Shaping a nanobody against a bacterial nuclease domain protein

A proline sat in a helical stretch of the target's surface, with leucines and glutamates close by in the chain, so that nonpolar and acidic side chains shared one site. The target was a bacterial Phage-Barnase-EndoU-ColicinE5/D-RelE like nuclease 2 domain-containing protein, and the binder was a nanobody of 116 residues. None of these binders was made or tested; all structures and binding effects were predicted.

Target sequence: MNDEPLIFIDHNGRKIRLTSERQNHILEHPEMLEQLNKIRETISSPEIVIATDADKTVHVYHRYYNTTPVTSKFLLVVVKMLDDDAFILTAFFSNRSKKGSILWQA

Starting nanobody: EVQLVESGGGLVQPGRSLTLSCAASGFDINFKVFGWYRQAPGKQRELVAAISKRRTTLADSVKGRFTISRDNAKNSIYLQMNSLRPEDTALYYCAARERGSLRVYWGQGTQVTVSS

Residues were numbered sequentially along each chain, without an antibody numbering scheme. The proline was target Pro30, and at the start it met Val33 from CDR1, the nanobody's first binding loop, and Ala50, Ser52 and Arg55 from CDR2. CDR3 reached target Leu6, Gln23, Asn24, Leu27 and Leu33, while the framework touched target Glu31, Glu34 and Pro69.

The first mutant, Arg99Gly with Leu102Phe in CDR3, was expected to improve binding. Leu102 had rested against target Leu6 and Gln23. The larger phenylalanine kept both and also reached target Leu18, Thr19, Ser20 and Leu36, whereas position 99 only grazed target Asn24 before and after. Elsewhere, binder Arg55 gained a hydrogen bond to the backbone of target Glu28, and binder Arg97 lost its bond to target Gln23. Better filling of a leucine-rich patch was a plausible reason, though the changes were not separated here. Both were kept.

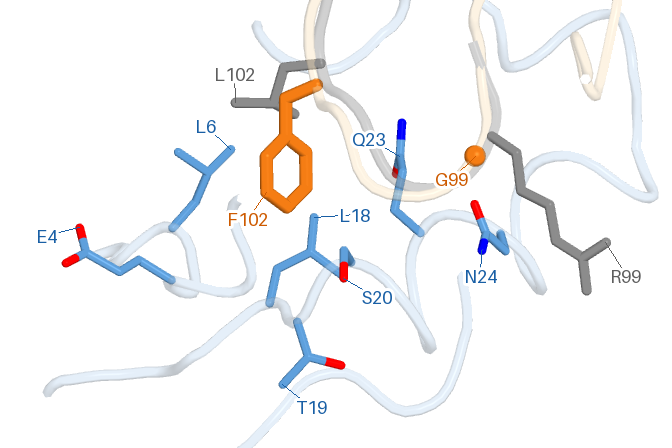
Leu102Phe and Arg99Gly are shown near target Leu6, Leu18, Gln23 and Asn24, with old side chains gray, new ones orange and target residues blue. Here and below, any dashes link polar atoms that lie close in one sampled model; the text follows the consensus of the predictions, so the two can differ.

Val33Leu in CDR1 with Thr57Val in CDR2 was predicted to weaken binding greatly. Val33 had nestled among target Leu27, Pro30 and Leu33, and Thr57 had hydrogen-bonded to target Glu31. Leucine added length and valine removed a hydroxyl, but the mutant could not be placed reliably on the target, so crowding and a lost bond remained guesses. Neither change was kept.

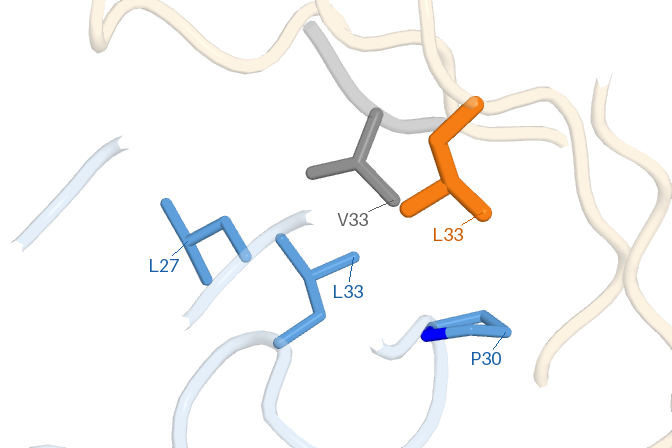
Val33Leu is shown beside target Leu27, Pro30 and Leu33.

Relative to the best design so far, Arg97Gln with Gly100Asn in CDR3 seemed in the model to favor complex formation. Arg97 had touched target Leu27 and hydrogen-bonded to the backbone of target Leu33. The shorter, neutral glutamine lay against both leucines, and binder Tyr37 took up the backbone bond. Position 100 went from brushing target Asn2, Ser20 and Asn24 to brushing Asn2, Asp3 and Ser20. Less bulk and charge beside the leucines may have helped. The pair was carried forward.

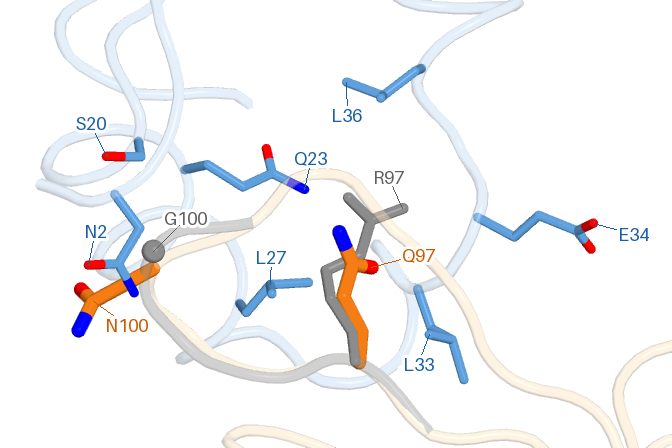
Arg97Gln and Gly100Asn are shown with target Asn2, Ser20, Gln23, Leu27 and Leu33.

What Val104Thr in CDR3 produced was tighter predicted binding. Valine had leaned on target Leu33, while threonine lay against target Glu34 and hydrogen-bonded to it. The two side chains were similar in shape, so the gain probably came from offering a hydroxyl to the carboxylate. The bond to the backbone of target Glu28 also passed from binder Arg55 to binder Ser52. Thr104 was kept.

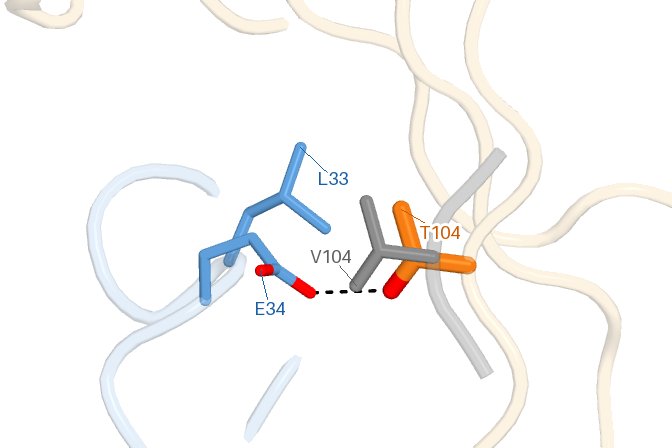
Val104Thr is shown next to target Leu33 and Glu34.

When the binder took on Ser52Thr and Leu58Tyr in CDR2, the computed result was a loss of binding. Ser52 had touched target Glu28 and Pro30 and bonded to the Glu28 backbone. Threonine kept only the proline contact, perhaps because its extra methyl misaligned the hydroxyl. Position 58 still only skimmed target Pro69, and binder Thr57 lost its bond to target Glu31. Despite new contacts from binder Lys32 to target Leu27 and Glu28, the pair was dropped.

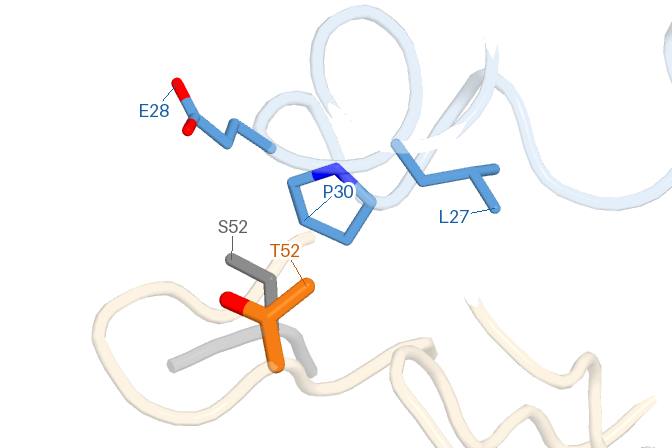
Ser52Thr is shown with target Leu27, Glu28 and Pro30.

Gly35Asp in CDR1 with Phe102Leu in CDR3 was expected to weaken binding severely. Gly35 had been just within reach of target Leu33, and Phe102 had covered the patch around target Leu6, Leu18 and Leu36. No dependable complex emerged. A charge beside a leucine or a poorly filled patch could have been responsible, and both changes were discarded.

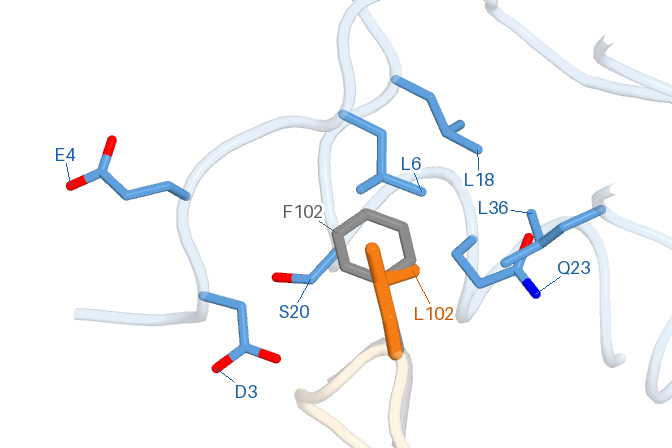
Phe102Leu is laid onto the earlier design's pose, near target Leu6, Leu18, Gln23 and Leu36.

Thr57Ala in CDR2 with Gly99Arg in CDR3 was predicted to strengthen binding. Alanine stayed against target Glu31 but gave up threonine's hydrogen bond, and the restored arginine, like the glycine, hardly met target Asn24. In the framework, binder Asp60 gained a hydrogen bond to target Thr71. The contacts at the changed positions did not explain the gain, although a small shift in seating was possible. Both changes were adopted.

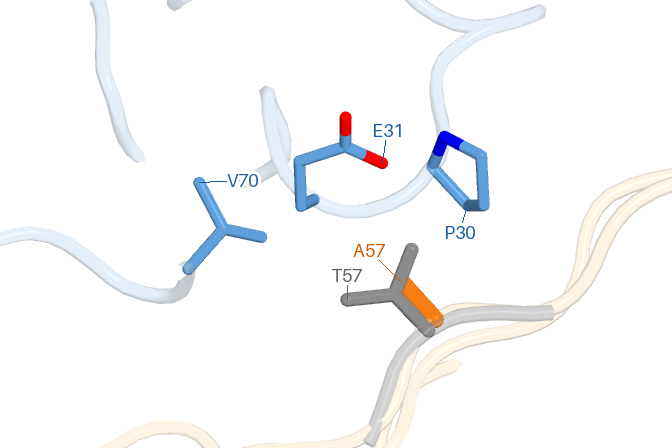
Thr57Ala is shown near target Pro30, Glu31 and Val70.

Compared with the best design so far, Ala59Tyr in CDR2 with Arg99Gln in CDR3 appeared to disfavor the modelled complex. Tyrosine settled against target Pro69, which alanine had scarcely reached, and position 99 stayed at the fringe of target Asn24. However, the bond from binder Asp60 to target Thr71 disappeared, as did the contacts of binder Leu47 with target Glu31 and binder Ser52 with target Pro30. The ring may have won its contact by displacing its neighbors. Neither change was retained.

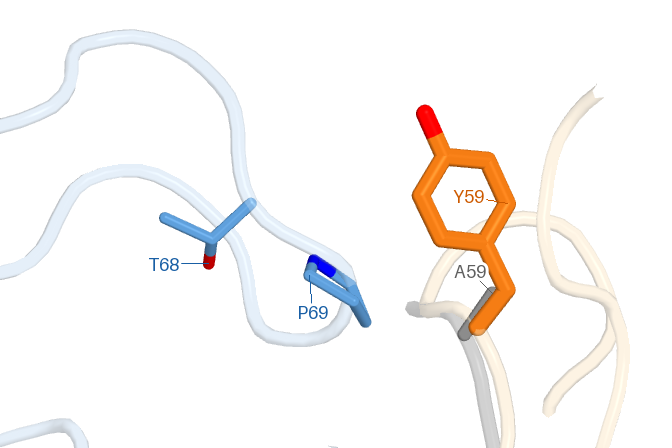
Ala59Tyr is shown beside target Thr68 and Pro69.

What Val33Leu in CDR1 and Ala50Leu in CDR2 produced together was far weaker predicted binding. Both original residues had lain against target Pro30, with Val33 also meeting target Leu27 and Leu33. The mutant had no trustworthy bound arrangement to inspect, but enlarging side chains that already touched a rigid proline could have held the surfaces apart. The pair was set aside.

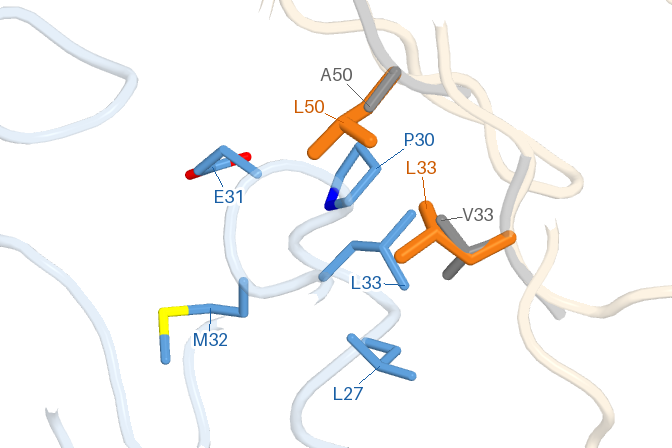
Val33Leu and Ala50Leu are laid onto the earlier design's pose, near target Leu27, Pro30 and Leu33.

With Ala50Arg and Leu58Lys in CDR2, the calculated result was a large loss of binding. Long, positive side chains replaced the methyl against target Pro30 and a leucine at the edge of target Pro69, and the binder's placement became uncertain. Any attraction to nearby target Glu31 was apparently too little, possibly because arginine lacked room. Both changes were dropped.

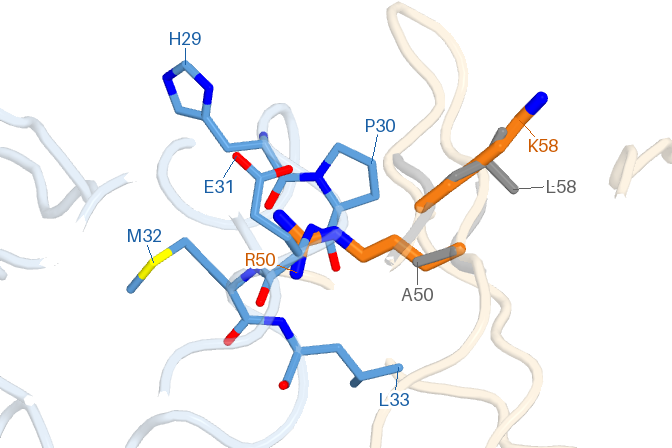
Ala50Arg and Leu58Lys are laid onto the earlier design's pose, near target His29, Pro30 and Glu31.

Ala50Val with Arg55Tyr, also in CDR2, was expected to weaken binding sharply. Ala50 and Arg55 had both touched target Pro30, and the arginine had hydrogen-bonded to target His29. The new contacts could not be established. Even valine may have been too large at position 50, but replacing the arginine was an equally plausible cause. The best design so far stood.

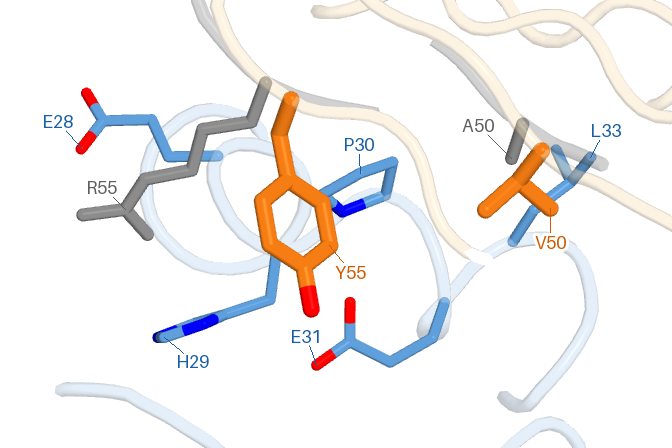
Arg55Tyr and Ala50Val are shown with target Glu28, His29, Pro30 and Glu31.

Gln97Tyr in CDR3 was predicted to weaken binding greatly. Tyrosine preserved glutamine's hydrogen bond to target Gln23 and its contacts with target Leu27 and Leu33. The losses appeared further along the loop, where binder Asn100 no longer rested on target Asn2 and its backbone lost hydrogen bonds to target Asp3 and Asn24. Accommodating the bulky ring probably shifted CDR3, and Gln97 stayed.

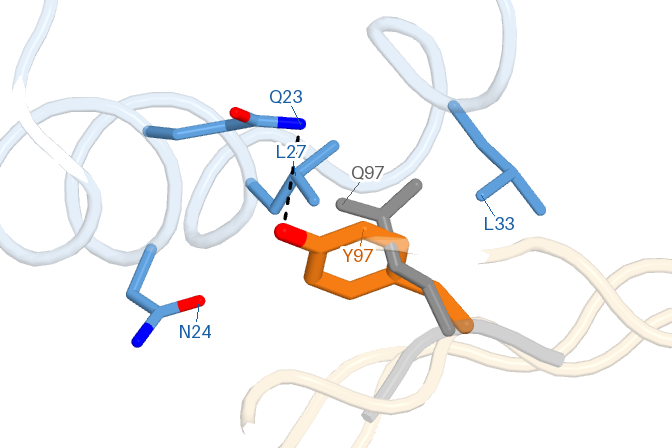
Gln97Tyr is shown among target Gln23, Asn24, Leu27 and Leu33.

Relative to the best design so far, Ala57Thr in CDR2 with Asn100Tyr in CDR3 seemed in the model to strongly disfavor complex formation. By this stage, Asn100 had side-chain hydrogen bonds to target Asn2 and Asn24 and backbone bonds to target Asp3 and Asn24. Tyrosine made none of these and simply lay against target Ser20 and Asn24. Thr57 regained its bond to target Glu31, but binder Asp60 and Phe102 lost theirs to target Thr71 and Asp3, respectively. The broken polar network was a likely cause, though neither change was isolated. Both were rejected.

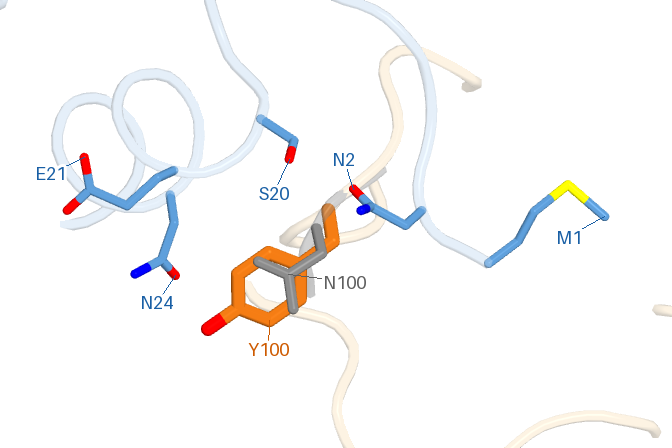
Asn100Tyr is shown near target Asn2, Ser20, Glu21 and Asn24.

What Phe102Leu produced by itself was much weaker predicted binding. The CDR3 phenylalanine had touched target Asp3, Leu6, Leu18, Thr19, Ser20, Gln23 and Leu36, with a backbone bond to Asp3. Leucine reached only target Leu6, and even the distant bond from binder Asp60 to target Thr71 was lost. This single change suggested that the patch needed the breadth of a ring as well as a nonpolar surface. Phe102 was retained.

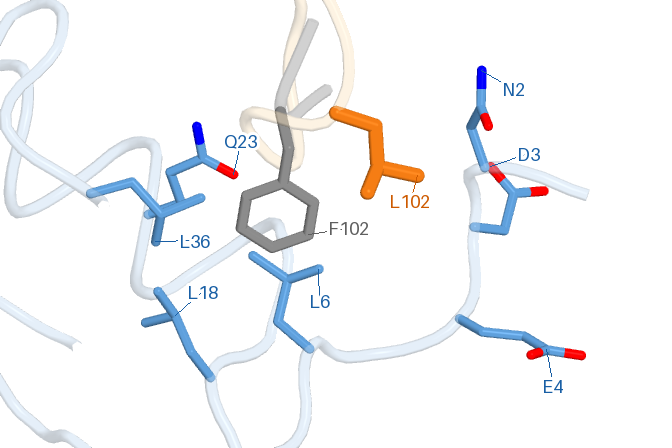
Phe102Leu is shown with target Asp3, Leu6, Leu18, Gln23 and Leu36.

When CDR3 took on Ala95Phe and Asn100Glu, the modelled result was a steep loss of binding. Ala95 had lightly touched target Leu33, and Asn100 had bonded to target Asn2, Asp3 and Asn24. With no credible complex to examine, crowding by the ring and repulsion between glutamate and target Asp3 were only possibilities. Neither change was kept.

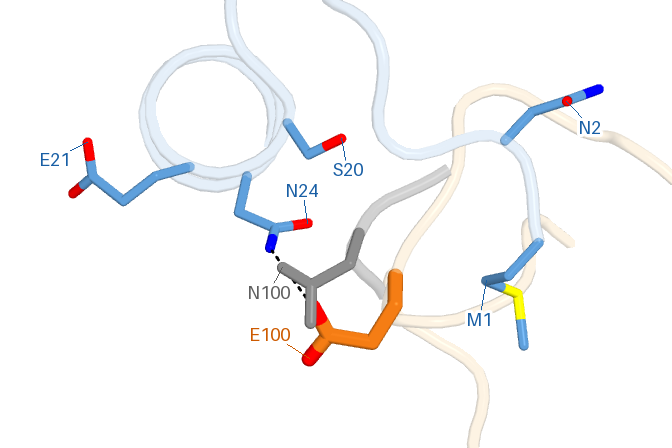
Asn100Glu is shown near target Met1, Asn2, Glu21 and Asn24.

Asp28Gly with Val33Leu in CDR1 was expected to weaken binding severely. Binder Asp28 had made no lasting contact with the target, whereas Val33 had fitted against target Leu27, Pro30 and Leu33. As with the earlier mutants carrying this leucine, no reliable placement emerged. That pointed toward limited room at position 33, although glycine could also have loosened the loop. The pair was discarded.

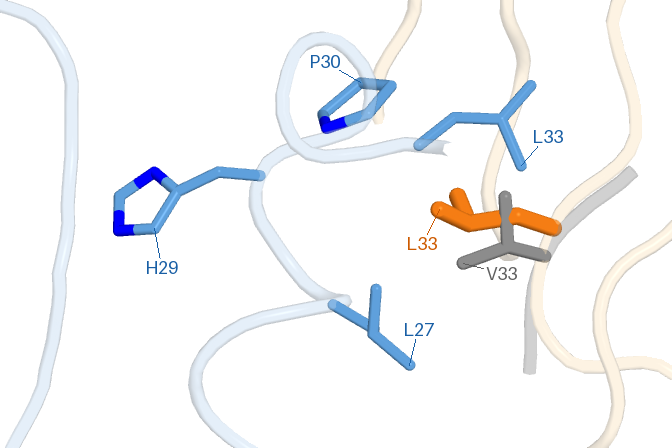
Val33Leu is shown with target Leu27, His29, Pro30 and Leu33.

Gln97Pro with Ser101His in CDR3 was predicted to leave binding about unchanged. Proline kept the contacts with target Leu27 and Leu33 without glutamine's bond to target Gln23, and histidine exchanged serine's bond to target Asp3 for contact with target Asn2. Among other shifts, binder Asn30 gained a bond to target Asn24, while binder Arg55 lost its bond to target His29. Gains and losses may have balanced, and the changes were not adopted.

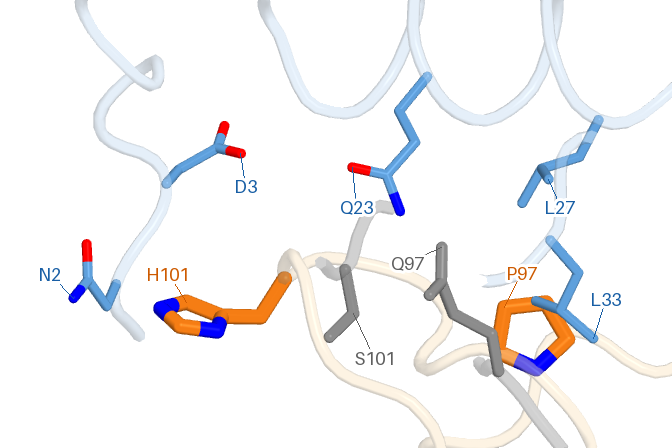
Gln97Pro and Ser101His are shown with target Asn2, Asp3, Gln23, Leu27 and Leu33.

The best design overall carried Thr57Ala, Arg97Gln, Gly100Asn, Leu102Phe and Val104Thr, with position 99 back at its original arginine. It was predicted to bind far better than the starting nanobody, with moderate confidence in the modelled interface.

Final nanobody: EVQLVESGGGLVQPGRSLTLSCAASGFDINFKVFGWYRQAPGKQRELVAAISKRRTALADSVKGRFTISRDNAKNSIYLQMNSLRPEDTALYYCAAQERNSFRTYWGQGTQVTVSS

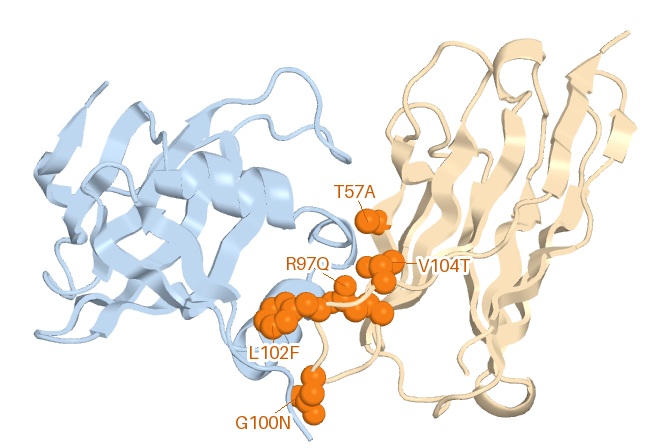
The whole final complex is shown with the target pale blue, the binder pale orange and the side chains that differ from the start as orange spheres.

The predictions favored a binder whose CDR3 combined broad nonpolar contact with small, neutral hydrogen-bonding groups. Single changes gave the clearest evidence: phenylalanine over leucine at 102 for the patch around target Leu6, Leu18 and Leu36, threonine over valine at 104 beside target Glu34, and glutamine over tyrosine at 97 against target Leu27 and Leu33. Proline was tolerated at 97 in a pair, so modest size there may have mattered more than the hydrogen bond. Paired changes also supported asparagine at 100, facing target Asn2, Asp3 and Asn24, over tyrosine or glutamate.

Around target Pro30, the predictions favored keeping the binder's small Val33, Ala50 and Ser52, with Arg55 reaching target His29 and Ala57 against target Glu31. Framework Tyr37, Leu47, Asp60 and Trp106 extended the interface. Every mutant that enlarged binder position 33, 35, 50, 52 or 95 had weaker predicted binding, although each carried another change as well. The main thing to avoid therefore appeared to be extra bulk facing target Pro30 and Leu33.